# Recognizing a Tryptophan- and Methionine-Rich Surface: A Minibinder Case Study

The target is a STAS/SEC14 domain-containing protein from Rhizorhapis; the sequence shown may be one domain of it.

Target sequence: MLSHRLDSKKGIVEIEIDGAADTKSYRTLITDMDQLIAANGKISVLEIVRDIGWLSPGIWWEDLGWSFRHLKDIARVAIVTDKSWIKPIVKMMAGVMSAEVATFALDELDKARSWIAR

Starting binder, 92 residues: DDDDDAADEELVEKFVDAFLGPDGDRREAYRLLERLFRRFRRRGLTIEEQAARLKELFYERYGDVLSDREMTRVYMFAIQVLAEFAAAEERQ

This is the structural model for those sequences.
């Protein structure tokens, strides 16, 4: 399941990933992120990864395309997860982004929320 | 050792040609990267080591050949394939 919420005044999107992502939830998220970028110029993203399920090929390609177009529109990314293999992936992506990027354990969620709001 | 490096480099060359070519064959590009990552796994490389080797293969060989935009495109695609490969391994 994919869910999100916005803090429109601070330009923050908080995303929760807990299993498989459905197309409707993904496209609603992208629409809201596009609107937030239009209003704020840059946004900050907090992404909570509890479990990773199947991602359809359509969402997979759409996510890559969106990310490429918006590499410079993201100020900060916080990844909150206990999955050890995500950290090297995040470090690779940080190398092509201008964003500040940090990783946190699931039990550090409050710390991540404080960090992303700075 | 030297033979492994040459085969890795050949796969990367074929991948770049498939991905950035005029007809852009995404399925072929994906298969070539799968072959590369299977070669890394057979050598016992961790996800961190595969990431480091991938960066080395792209930036040392193509750093002066591809534009920044082209390099970012191939690198982001390869990262996403590696992430899918790692996620699939976890689900097994």
């Amino acid at each position: 399941m994919l869910s999100h919420r916005l803090d429109s005044k601070k330009g923050i999107v908080e995303i929760e990933i807990d299993g498989a992502a459905d197309t409707k939830s993904y496209r609603t998220l992208i629409t809201d992120m596009d609107q937030l970028i239009a209003a704020n110029g840059k946004i900050s993203v907090l992404e909570i990864v509890r479990d990773i399920g199947w991602l359809s090929p359509g969402i997979w390609w759409e996510d890559l395309g969106w990310s490429f177009r918006h590499l410079k529109d993201i100020a900060r990314v916080a990844i909150v997860t206990d999955k050890s293999w995500i950290k090297p992936i995040v470090k690779m992506m940080a190398g092509v982004m201008s964003a500040e990027v940090a990783t946190f354990a699931l039990d550090e969620l409050d710390k991540a929320r404080s960090w992303i709001a700075r | 050792d030297d033979d492994d490096d040459a085969a890795d480099e050949e796969l990367v060359e074929k991948f770049v040609d498939a991905f950035l070519g005029p007809d852009g064959d995404r399925r072929e590009a994906y298969r070539l990267l799968e072959r590369l990552f299977r070669r890394f796994r057979r050598r016992g490389l961790t996800i961190e080591e595969q990431a480091a080797r991938l960066k080395e293969l792209f930036y040392e060989r193509y750093g002066d050949v591809l534009s920044d935009r082209e390099m970012t495109r191939v690198y982001m695609f390869a990262i996403q394939v590696l992430a899918e490969f790692a996620a699939a391994e976890e689900r097994q």

The structures and outcomes below all come from computer models, and no experiment has checked any of them.

## 1. Trial 1: M76F

M76F came out far behind the starting design, which was the first template, in the prediction. Position 76 lies on the binder's helix 4, the helix that supplied most of the interface. In the template, M76 sat against the target's L64, S67, F68 and L71, a largely hydrophobic patch. The model did not settle on a placement for the variant, so F76's own contacts could not be read. Phenylalanine is hydrophobic too, so a loss of greasy character is an unlikely cause. A plausible inference is that its rigid ring was harder to accommodate here than methionine's flexible chain. The template kept M76.

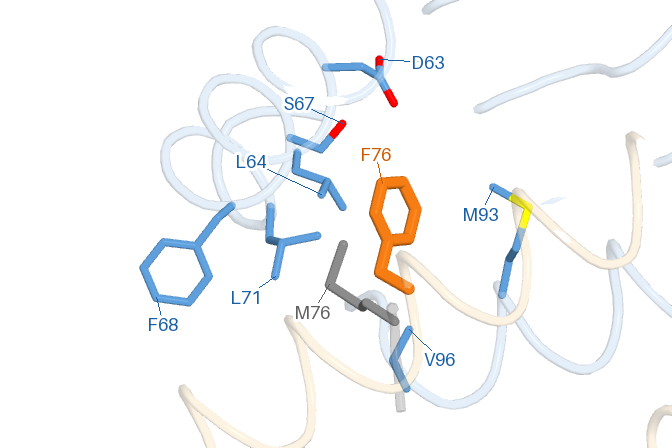
Binder position 76 with M76F, old side chain in gray and new one in orange, beside the target's D63, L64, S67, F68, L71, M93 and V96 in blue. The close-ups each come from a single predicted structure, whose polar contacts are dashed; the discussion ignores those that don't recur across predictions.

## 2. Trial 2: I79K

In the prediction, I79K came out far behind the template. I79, also on the binder's helix 4, rested against the target's M92 and M93, two flexible hydrophobic side chains on a target helix. With lysine there, the modelled complex had no dependable arrangement from which to read new contacts. The chemistry still suggests a reason: isoleucine can bury itself against methionines at little cost, whereas lysine brings a positive charge that neither methionine can balance. I79 stayed in the template.

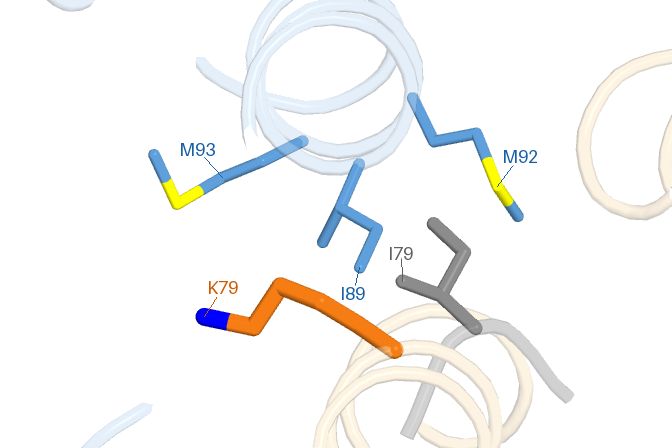
Binder position 79 with I79K, beside the target's I89, M92 and M93.

## 3. Trial 3: E90L

E90L was placed far behind the template by the prediction. Near the end of the binder's helix 4, E90 formed a salt bridge with the target's K83, packed against the same residue and hydrogen-bonded to the target's W85. Leucine can offer neither a negative charge nor a side-chain hydrogen bond. The variant's position on the target was left unresolved, so what L90 touched is unknown, but losing the charge partner of K83 is a reasonable inference for the drop. The template retained E90.

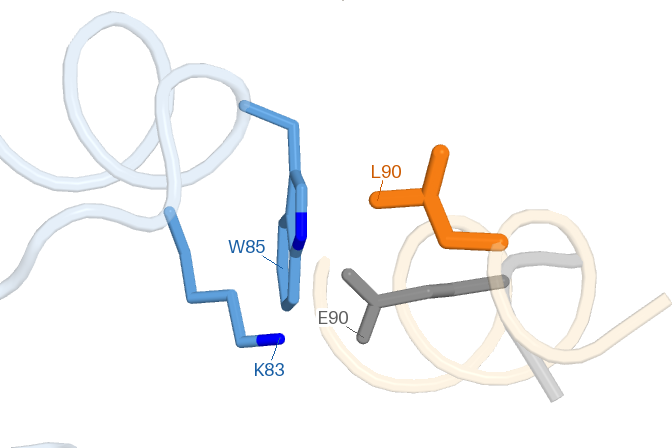
Binder position 90 with E90L, beside the target's K83 and W85.

## 4. Trial 4: I47M

The I47M variant came out behind the template in the prediction, by a plain margin rather than a large one. I47 belongs to the binder's helix 3, where it made only light contact with the target's W85, P88 and I89. Both isoleucine and methionine are hydrophobic, so polarity does not account for the result. Methionine is longer and more flexible, and may have suited this spot less well, but the model gave no reliable view of M47 that could support the idea. I47 remained.

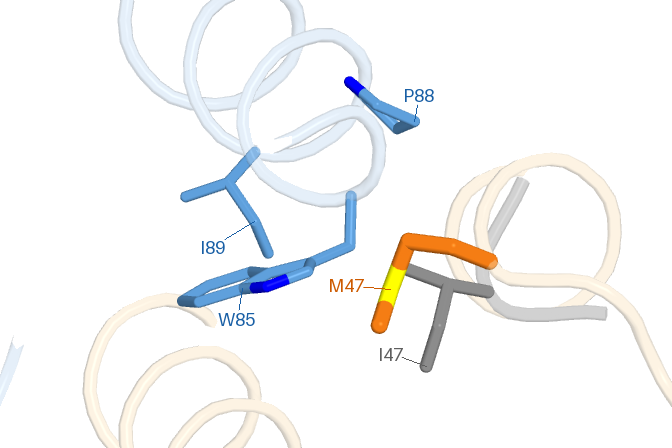
Binder position 47 with I47M, beside the target's W85, P88 and I89.

## 5. Trial 5: E48V + R69V + F77Y

Together, these three changes came out behind the template in the prediction. The template's E48, on helix 3, lay against the target's P88. On helix 4, R69 covered the target's F68, while F77 nestled among the target's W60, W61 and L64. Two of the changes replaced charged side chains with a small hydrophobic one, and the third added a hydroxyl group to an aromatic ring in a greasy setting. Any of these could have hurt. The variant's contacts were not resolved, and the trial cannot divide the blame among the three. None was carried forward.

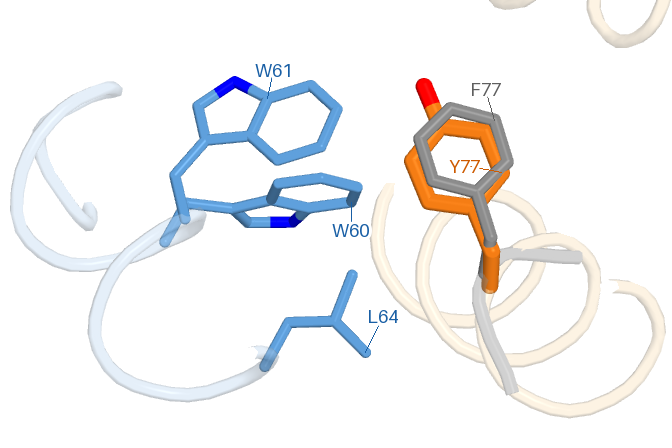
Binder position 77 with F77Y, the variant laid onto the earlier design's pose, beside the target's W60, W61 and L64.

## 6. Trial 6: T72K

T72K came out ahead of the template in the prediction, by a plain margin. T72, on the binder's helix 4, had touched the target's F68. K72 gave up that contact and lay instead along the target's V96. Threonine is short, while lysine carries a long hydrocarbon chain with its charge at the far end. The inference is that this chain could cover hydrophobic surface while the charge stayed in water. This differs from the situation of I79K, where the lysine replaced a hydrophobic residue set against two methionines. T72K joined the template.

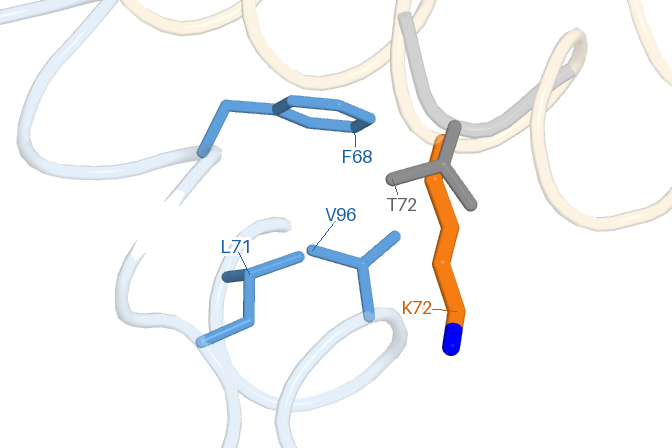
Binder position 72 with T72K, beside the target's F68, L71 and V96.

## 7. Trial 7: R69L + I79E + Q80R

This triple change fell far behind the new template in the prediction. All three positions are on the binder's helix 4. R69 had contacted the target's F68, and I79 the target's M92 and M93. Q80 had packed on the target's W60 and L64, and its side chain had hydrogen-bonded to the backbone of W60. The replacements removed one charge and introduced two others, one of them negative and facing the methionines. That negative charge is a likely contributor, since I79K had also done badly, but the three effects were not separated and the variant's contacts remained unclear. All three changes were dropped.

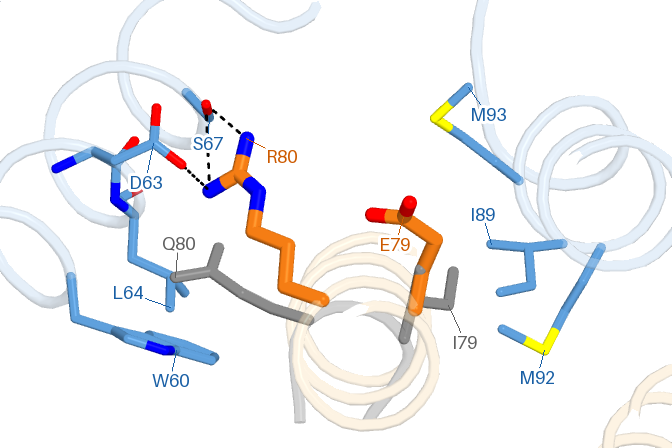
Binder positions 80 and 79 with Q80R and I79E, beside the target's W60, D63, L64, S67, I89, M92 and M93.

## 8. Trial 8: R69Y + M76Q + R91M

The combination came out far behind the template in the prediction. Here the new contacts could be read. Y69 had no lasting contact with the target, whereas R69 had covered the target's F68. M76 had touched the target's S67, F68, L71 and M93, but Q76 kept only M93. At the end of helix 4, R91 had brushed the target's I52, and M91 now packed on the target's W54. The hydrogen bond from the binder's Q80 to the backbone of the target's W60 disappeared as well. Polar glutamine is a poor match for a hydrophobic patch, which may explain part of the loss, though the changes came as a set. None was kept.

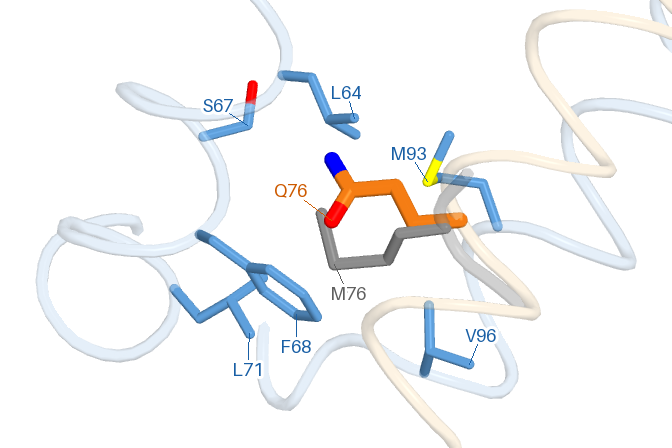
Binder position 76 with M76Q, beside the target's L64, S67, F68, L71, M93 and V96.

## 9. Trial 9: M76F

Tested on the template that now carried K72, M76F came out far behind in the prediction. This time F76 was clearly placed. It gained the target's L64, kept S67, F68 and L71, and lost M93. Elsewhere, the binder's R91 gained a contact with the target's G53, while Q80 lost its hydrogen bond to the backbone of the target's W60. The contact at position 76 was therefore rearranged rather than abolished. The missing hydrogen bond is a possible cost, but the contacts alone do not account for so large a drop. M76 stayed.

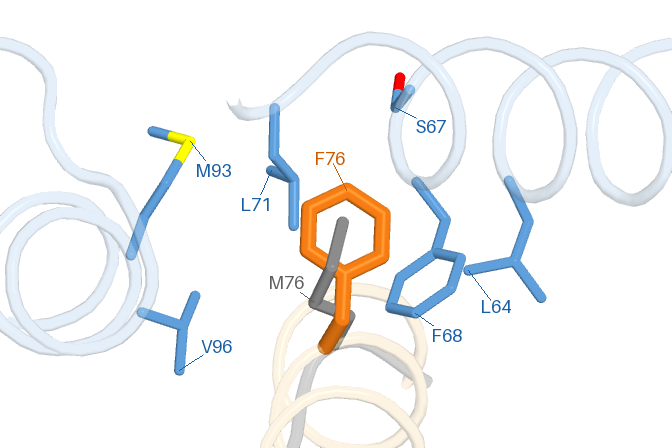
Binder position 76 with M76F on the K72-bearing template, beside the target's L64, S67, F68, L71, M93 and V96.

## 10. Trial 10: E48Q + Q80N + L82P

These changes, taken together, came out far behind the template in the prediction. E48 had rested on the target's P88 and L82 on the target's I89, while Q80 had both packed against the target's W60 and L64 and hydrogen-bonded to the backbone of W60. Proline is the most suspect of the replacements, because it tends to disrupt a helix, and helix 4 carried much of this interface. That remains an inference: no trustworthy arrangement emerged for the variant, and the other two changes were made alongside it. The template was left as it was.

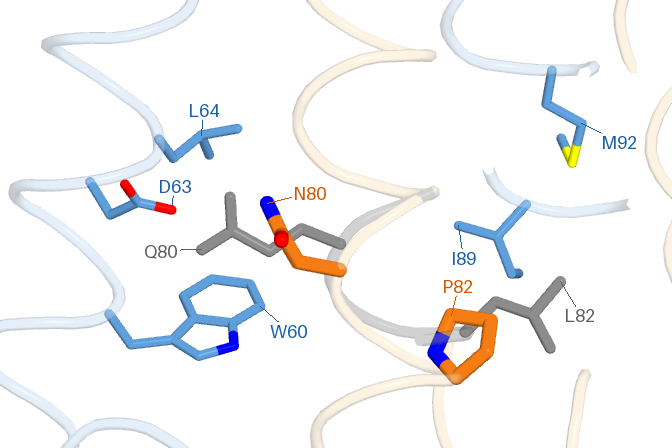
Binder positions 80 and 82 with Q80N and L82P, the variant laid onto the earlier design's pose, beside the target's W60, D63, L64, I89 and M92.

## 11. Trial 11: R69L

On its own, R69L came out behind the template in the prediction. L69 still lay against the target's F68, just as R69 had. The one recorded loss was elsewhere, where the binder's M76 let go of the target's M93. Contact with F68 was evidently not all that mattered at position 69. Arginine is longer than leucine and positively charged, and one or both of these features may have helped, though no listed contact shows how. R69 was retained.

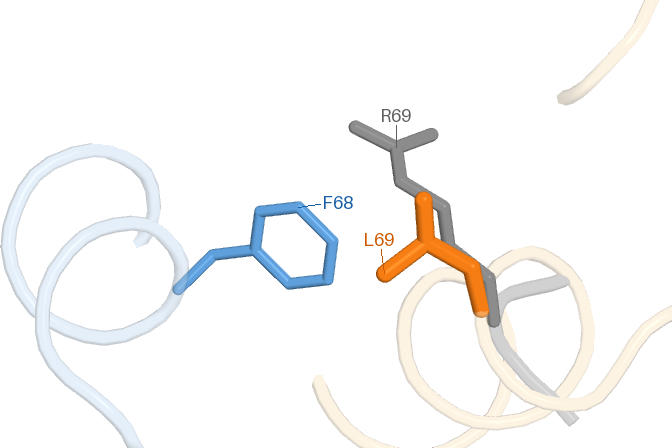
Binder position 69 with R69L, beside the target's F68.

## 12. Trial 12: E48D

E48D came out far behind the template in the prediction, although it kept the negative charge and shortened the side chain by only one carbon. D48 still touched the target's P88. Around it, the binder's F19 gained the target's L64 and E84 gained the target's W54, but M76 lost the target's M93 and Q80 lost its hydrogen bond to the backbone of the target's W60. Side-chain length is the obvious difference between the two acids, yet these contacts do not explain the size of the fall. E48 stayed in the template.

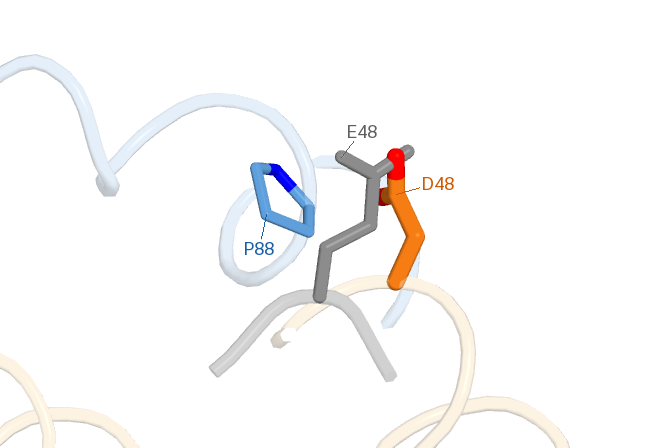
Binder position 48 with E48D, beside the target's P88.

## 13. Trial 13: E48V

Valine at position 48, now tested without companions, came out far behind the template in the prediction. E48 had packed on the target's P88. The new side chain's contacts could not be established. Valine is hydrophobic, as is P88, so a simple match of greasy surfaces was not enough to make it succeed. Losing the charge may have mattered, but E48D had kept its charge and also fared badly, so charge cannot be the whole account. The glutamate was kept.

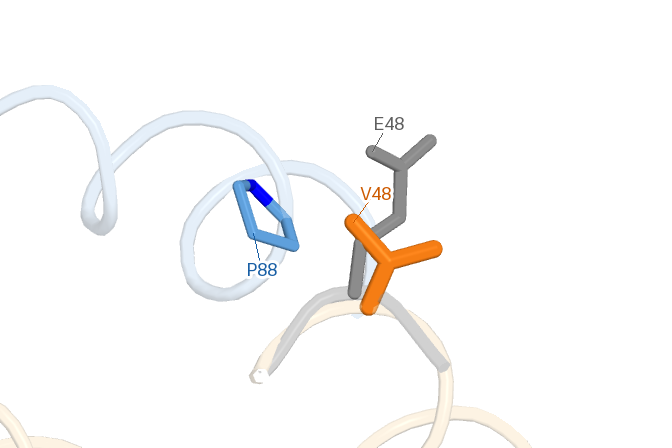
Binder position 48 with E48V, beside the target's P88.

## 14. Trial 14: L54I + R69Y + R91Y

As a group, these changes came out behind the template in the prediction. On helix 3, I54 made the same light contact with the target's M92 as L54 had. Y69 still covered the target's F68. Y91 looked like a local gain, packing on the target's I52 and adding a hydrogen bond to the target's D51. Against that, the binder's M76 lost the target's M93, and Q80 lost its hydrogen bond to the backbone of the target's W60. A new hydrogen bond at one position evidently did not rescue the whole. Which change did the harm is unresolved, and none was carried forward.

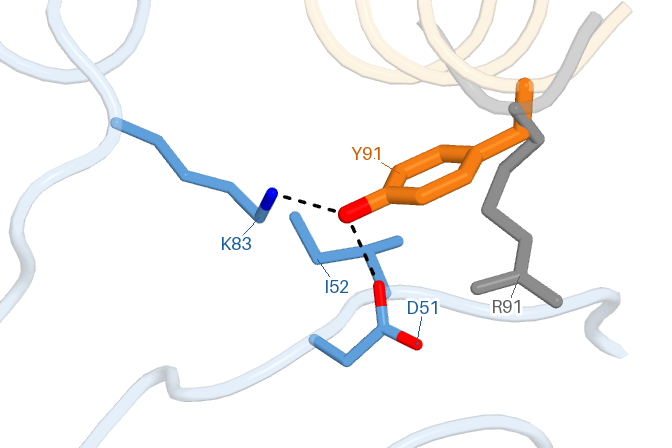
Binder position 91 with R91Y, beside the target's D51, I52 and K83.

## 15. Trial 15: E90D

E90D came out ahead of the template in the prediction, by a plain margin. D90 preserved the salt bridge with the target's K83 and packed on the target's W85, though the earlier hydrogen bond to W85 was no longer present. It also sat near the target's D51, a like charge that would be expected to repel it. The gain therefore came despite one unfavorable neighbor. Alongside E90L, the result supports the inference that a negative charge facing K83 is valuable here; why the shorter acid did better is not evident from the contacts. D90 entered the template.

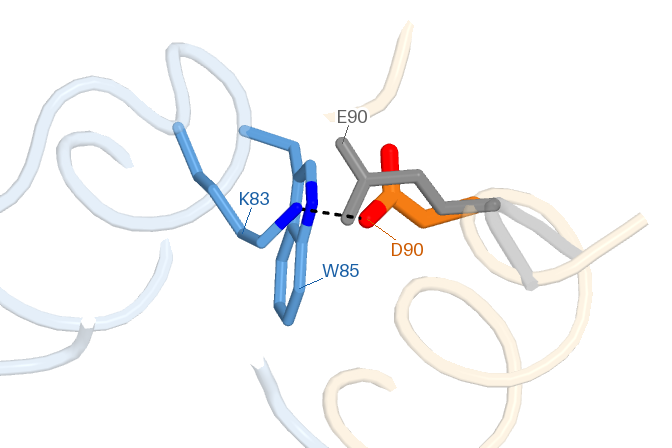
Binder position 90 with E90D, beside the target's K83 and W85.

## 16. Trial 16: M76F

With K72 and D90 both in the template, M76F came out level with it in the prediction. F76 gained the target's L64, held on to S67, F68, L71 and M93, and lost V96. The binder's Y30 also picked up the target's W61. In exchange, K72 lost the target's V96, Q80 lost its hydrogen bond to the backbone of W60, and the binder's E84 lost a hydrogen bond to W60. Gains and losses may roughly have cancelled. With no clear advantage, the change was not adopted.

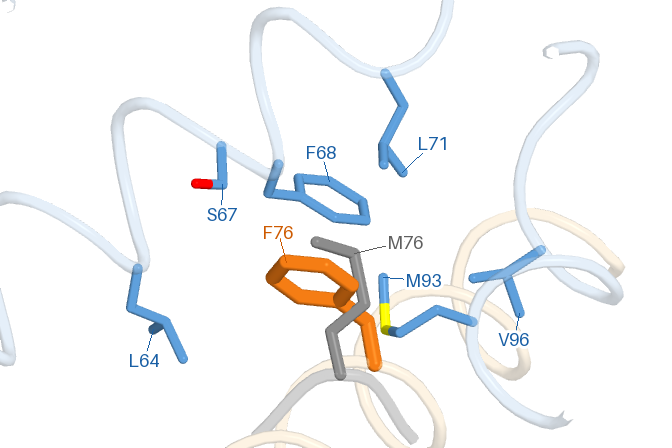
Binder position 76 with M76F on the template carrying K72 and D90, beside the target's L64, S67, F68, L71, M93 and V96.

## 17. Trial 17: Q80F

Q80F came out ahead of the template in the prediction, again by a plain margin. Q80 had packed on the target's W60 and L64 and hydrogen-bonded to the backbone of W60. F80 gave up that bond but packed on W60, D63 and L64. The binder's R91 gained a hydrogen bond to the backbone of the target's G53, while E84 lost its hydrogen bond to W60. An aromatic ring suits a surface formed by a tryptophan and a leucine, so wider hydrophobic packing probably outweighed the lost polar contact. F80 became part of the template.

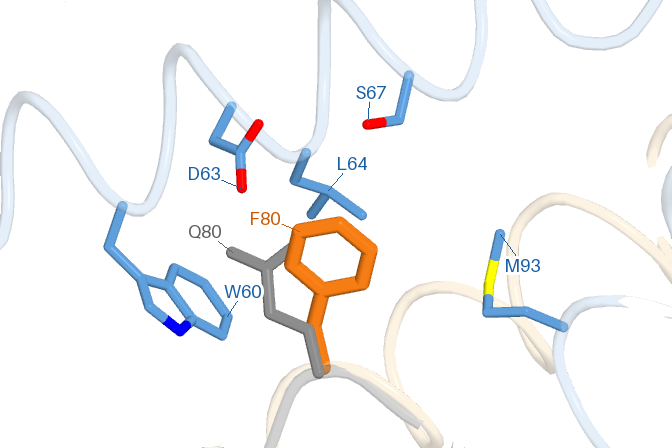
Binder position 80 with Q80F, beside the target's W60, D63, L64, S67 and M93.

## 18. Trial 18: M76F

Now tested beside F80, M76F came out about even with the template in the prediction. F76 gained the target's L64 and lost V96, while keeping S67, F68, L71 and M93. F80 reached the target's M93, and D90 formed a hydrogen bond to the target's W85. Against these gains, the binder's R69 lost the target's F68 and A83 lost the target's I89. Both side chains are hydrophobic, and in this setting they appeared nearly interchangeable. M76 was kept.

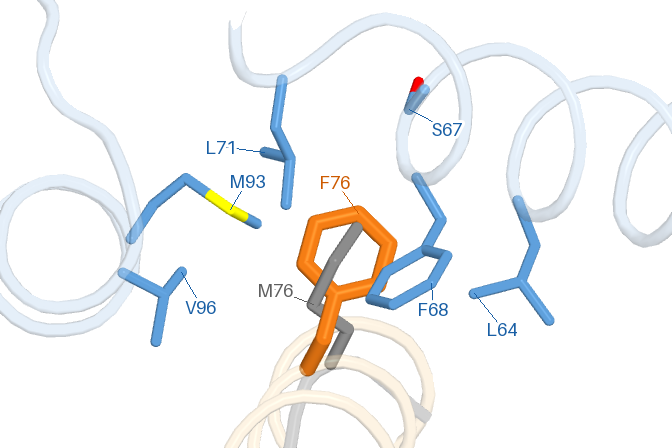
Binder position 76 with M76F on the template carrying F80, beside the target's L64, S67, F68, L71, M93 and V96.

## 19. Trial 19: F19W + R73K + E84R

This set came out ahead of the template in the prediction, by a plain margin. F19, on the binder's helix 1, had made no lasting contact, but W19 packed on the target's W61. K73 stayed against the target's F68, as R73 had. R84 packed on the target's W60, which E84 had only grazed. The binder's K72 also gained the target's L71, the backbone of F80 hydrogen-bonded to W60, and D90 hydrogen-bonded to the target's W85. The added contact with the two tryptophans is a plausible reason for the gain, but the changes were never separated. All three were carried forward.

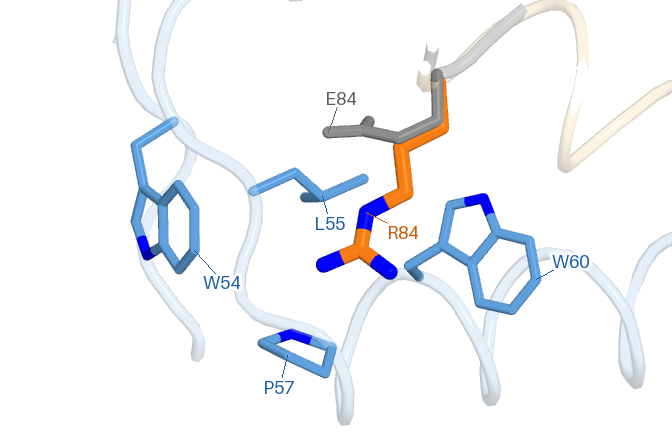
Binder position 84 with E84R, beside the target's W54, L55, P57 and W60.

## The final design

The design from trial 19 was the best overall, and came out far ahead of the starting design in the prediction. It carried six changes: F19W, T72K, R73K, Q80F, E84R and E90D.

Final binder sequence: DDDDDAADEELVEKFVDAWLGPDGDRREAYRLLERLFRRFRRRGLTIEEQAARLKELFYERYGDVLSDREMKKVYMFAIFVLARFAAAEDRQ

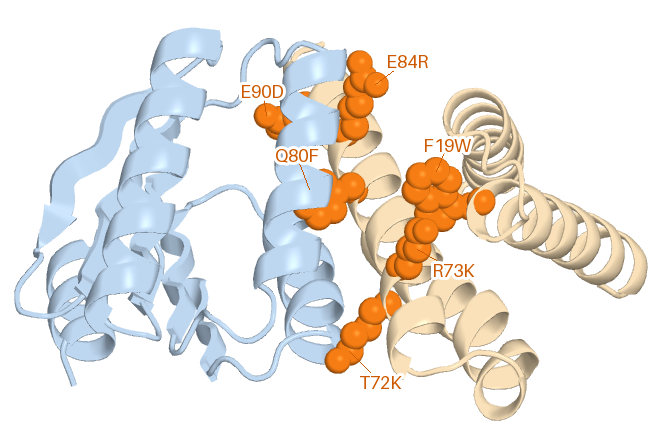
The whole final complex, with the target in pale blue, the binder in pale orange and the side chains that differ from the start as orange spheres.

## What this target wants from a binder

The predictions favor a binder helix laid across the target's hydrophobic surface, with helix 4 of this design as the model. At its center, position 76 needs a hydrophobic side chain to meet the target's L64, S67, F68 and L71. Methionine was the safer choice: phenylalanine fell far behind on two early templates and only drew level on two later ones. Position 79 also calls for a hydrophobic residue against M92 and M93. Lysine did badly there alone, and glutamate did badly in company.

Position 80 favors an aromatic ring over W60 and L64. Position 72 favors lysine, whose long chain can lie along V96. Position 90 needs an acid to pair with K83; aspartate did better than glutamate, and leucine did much worse.

Two positions are best left alone, even though the contacts do not fully say why. Glutamate at 48 could not be replaced by aspartate or valine without a large predicted loss, and arginine at 69 was better than leucine. Isoleucine at 47 was likewise preferred to methionine.

Some lessons remain tentative. Tryptophan at 19 and arginine at 84, both set against the target's tryptophans, and lysine at 73 succeeded only as a group. Proline at 82 and glutamine at 76 failed only in company, though general chemistry also advises against a proline within the helix and a polar side chain in the greasy patch. Above all, the predictions warn against judging a change by its own contacts alone: several variants kept their local contact, or even gained one, and still came out behind.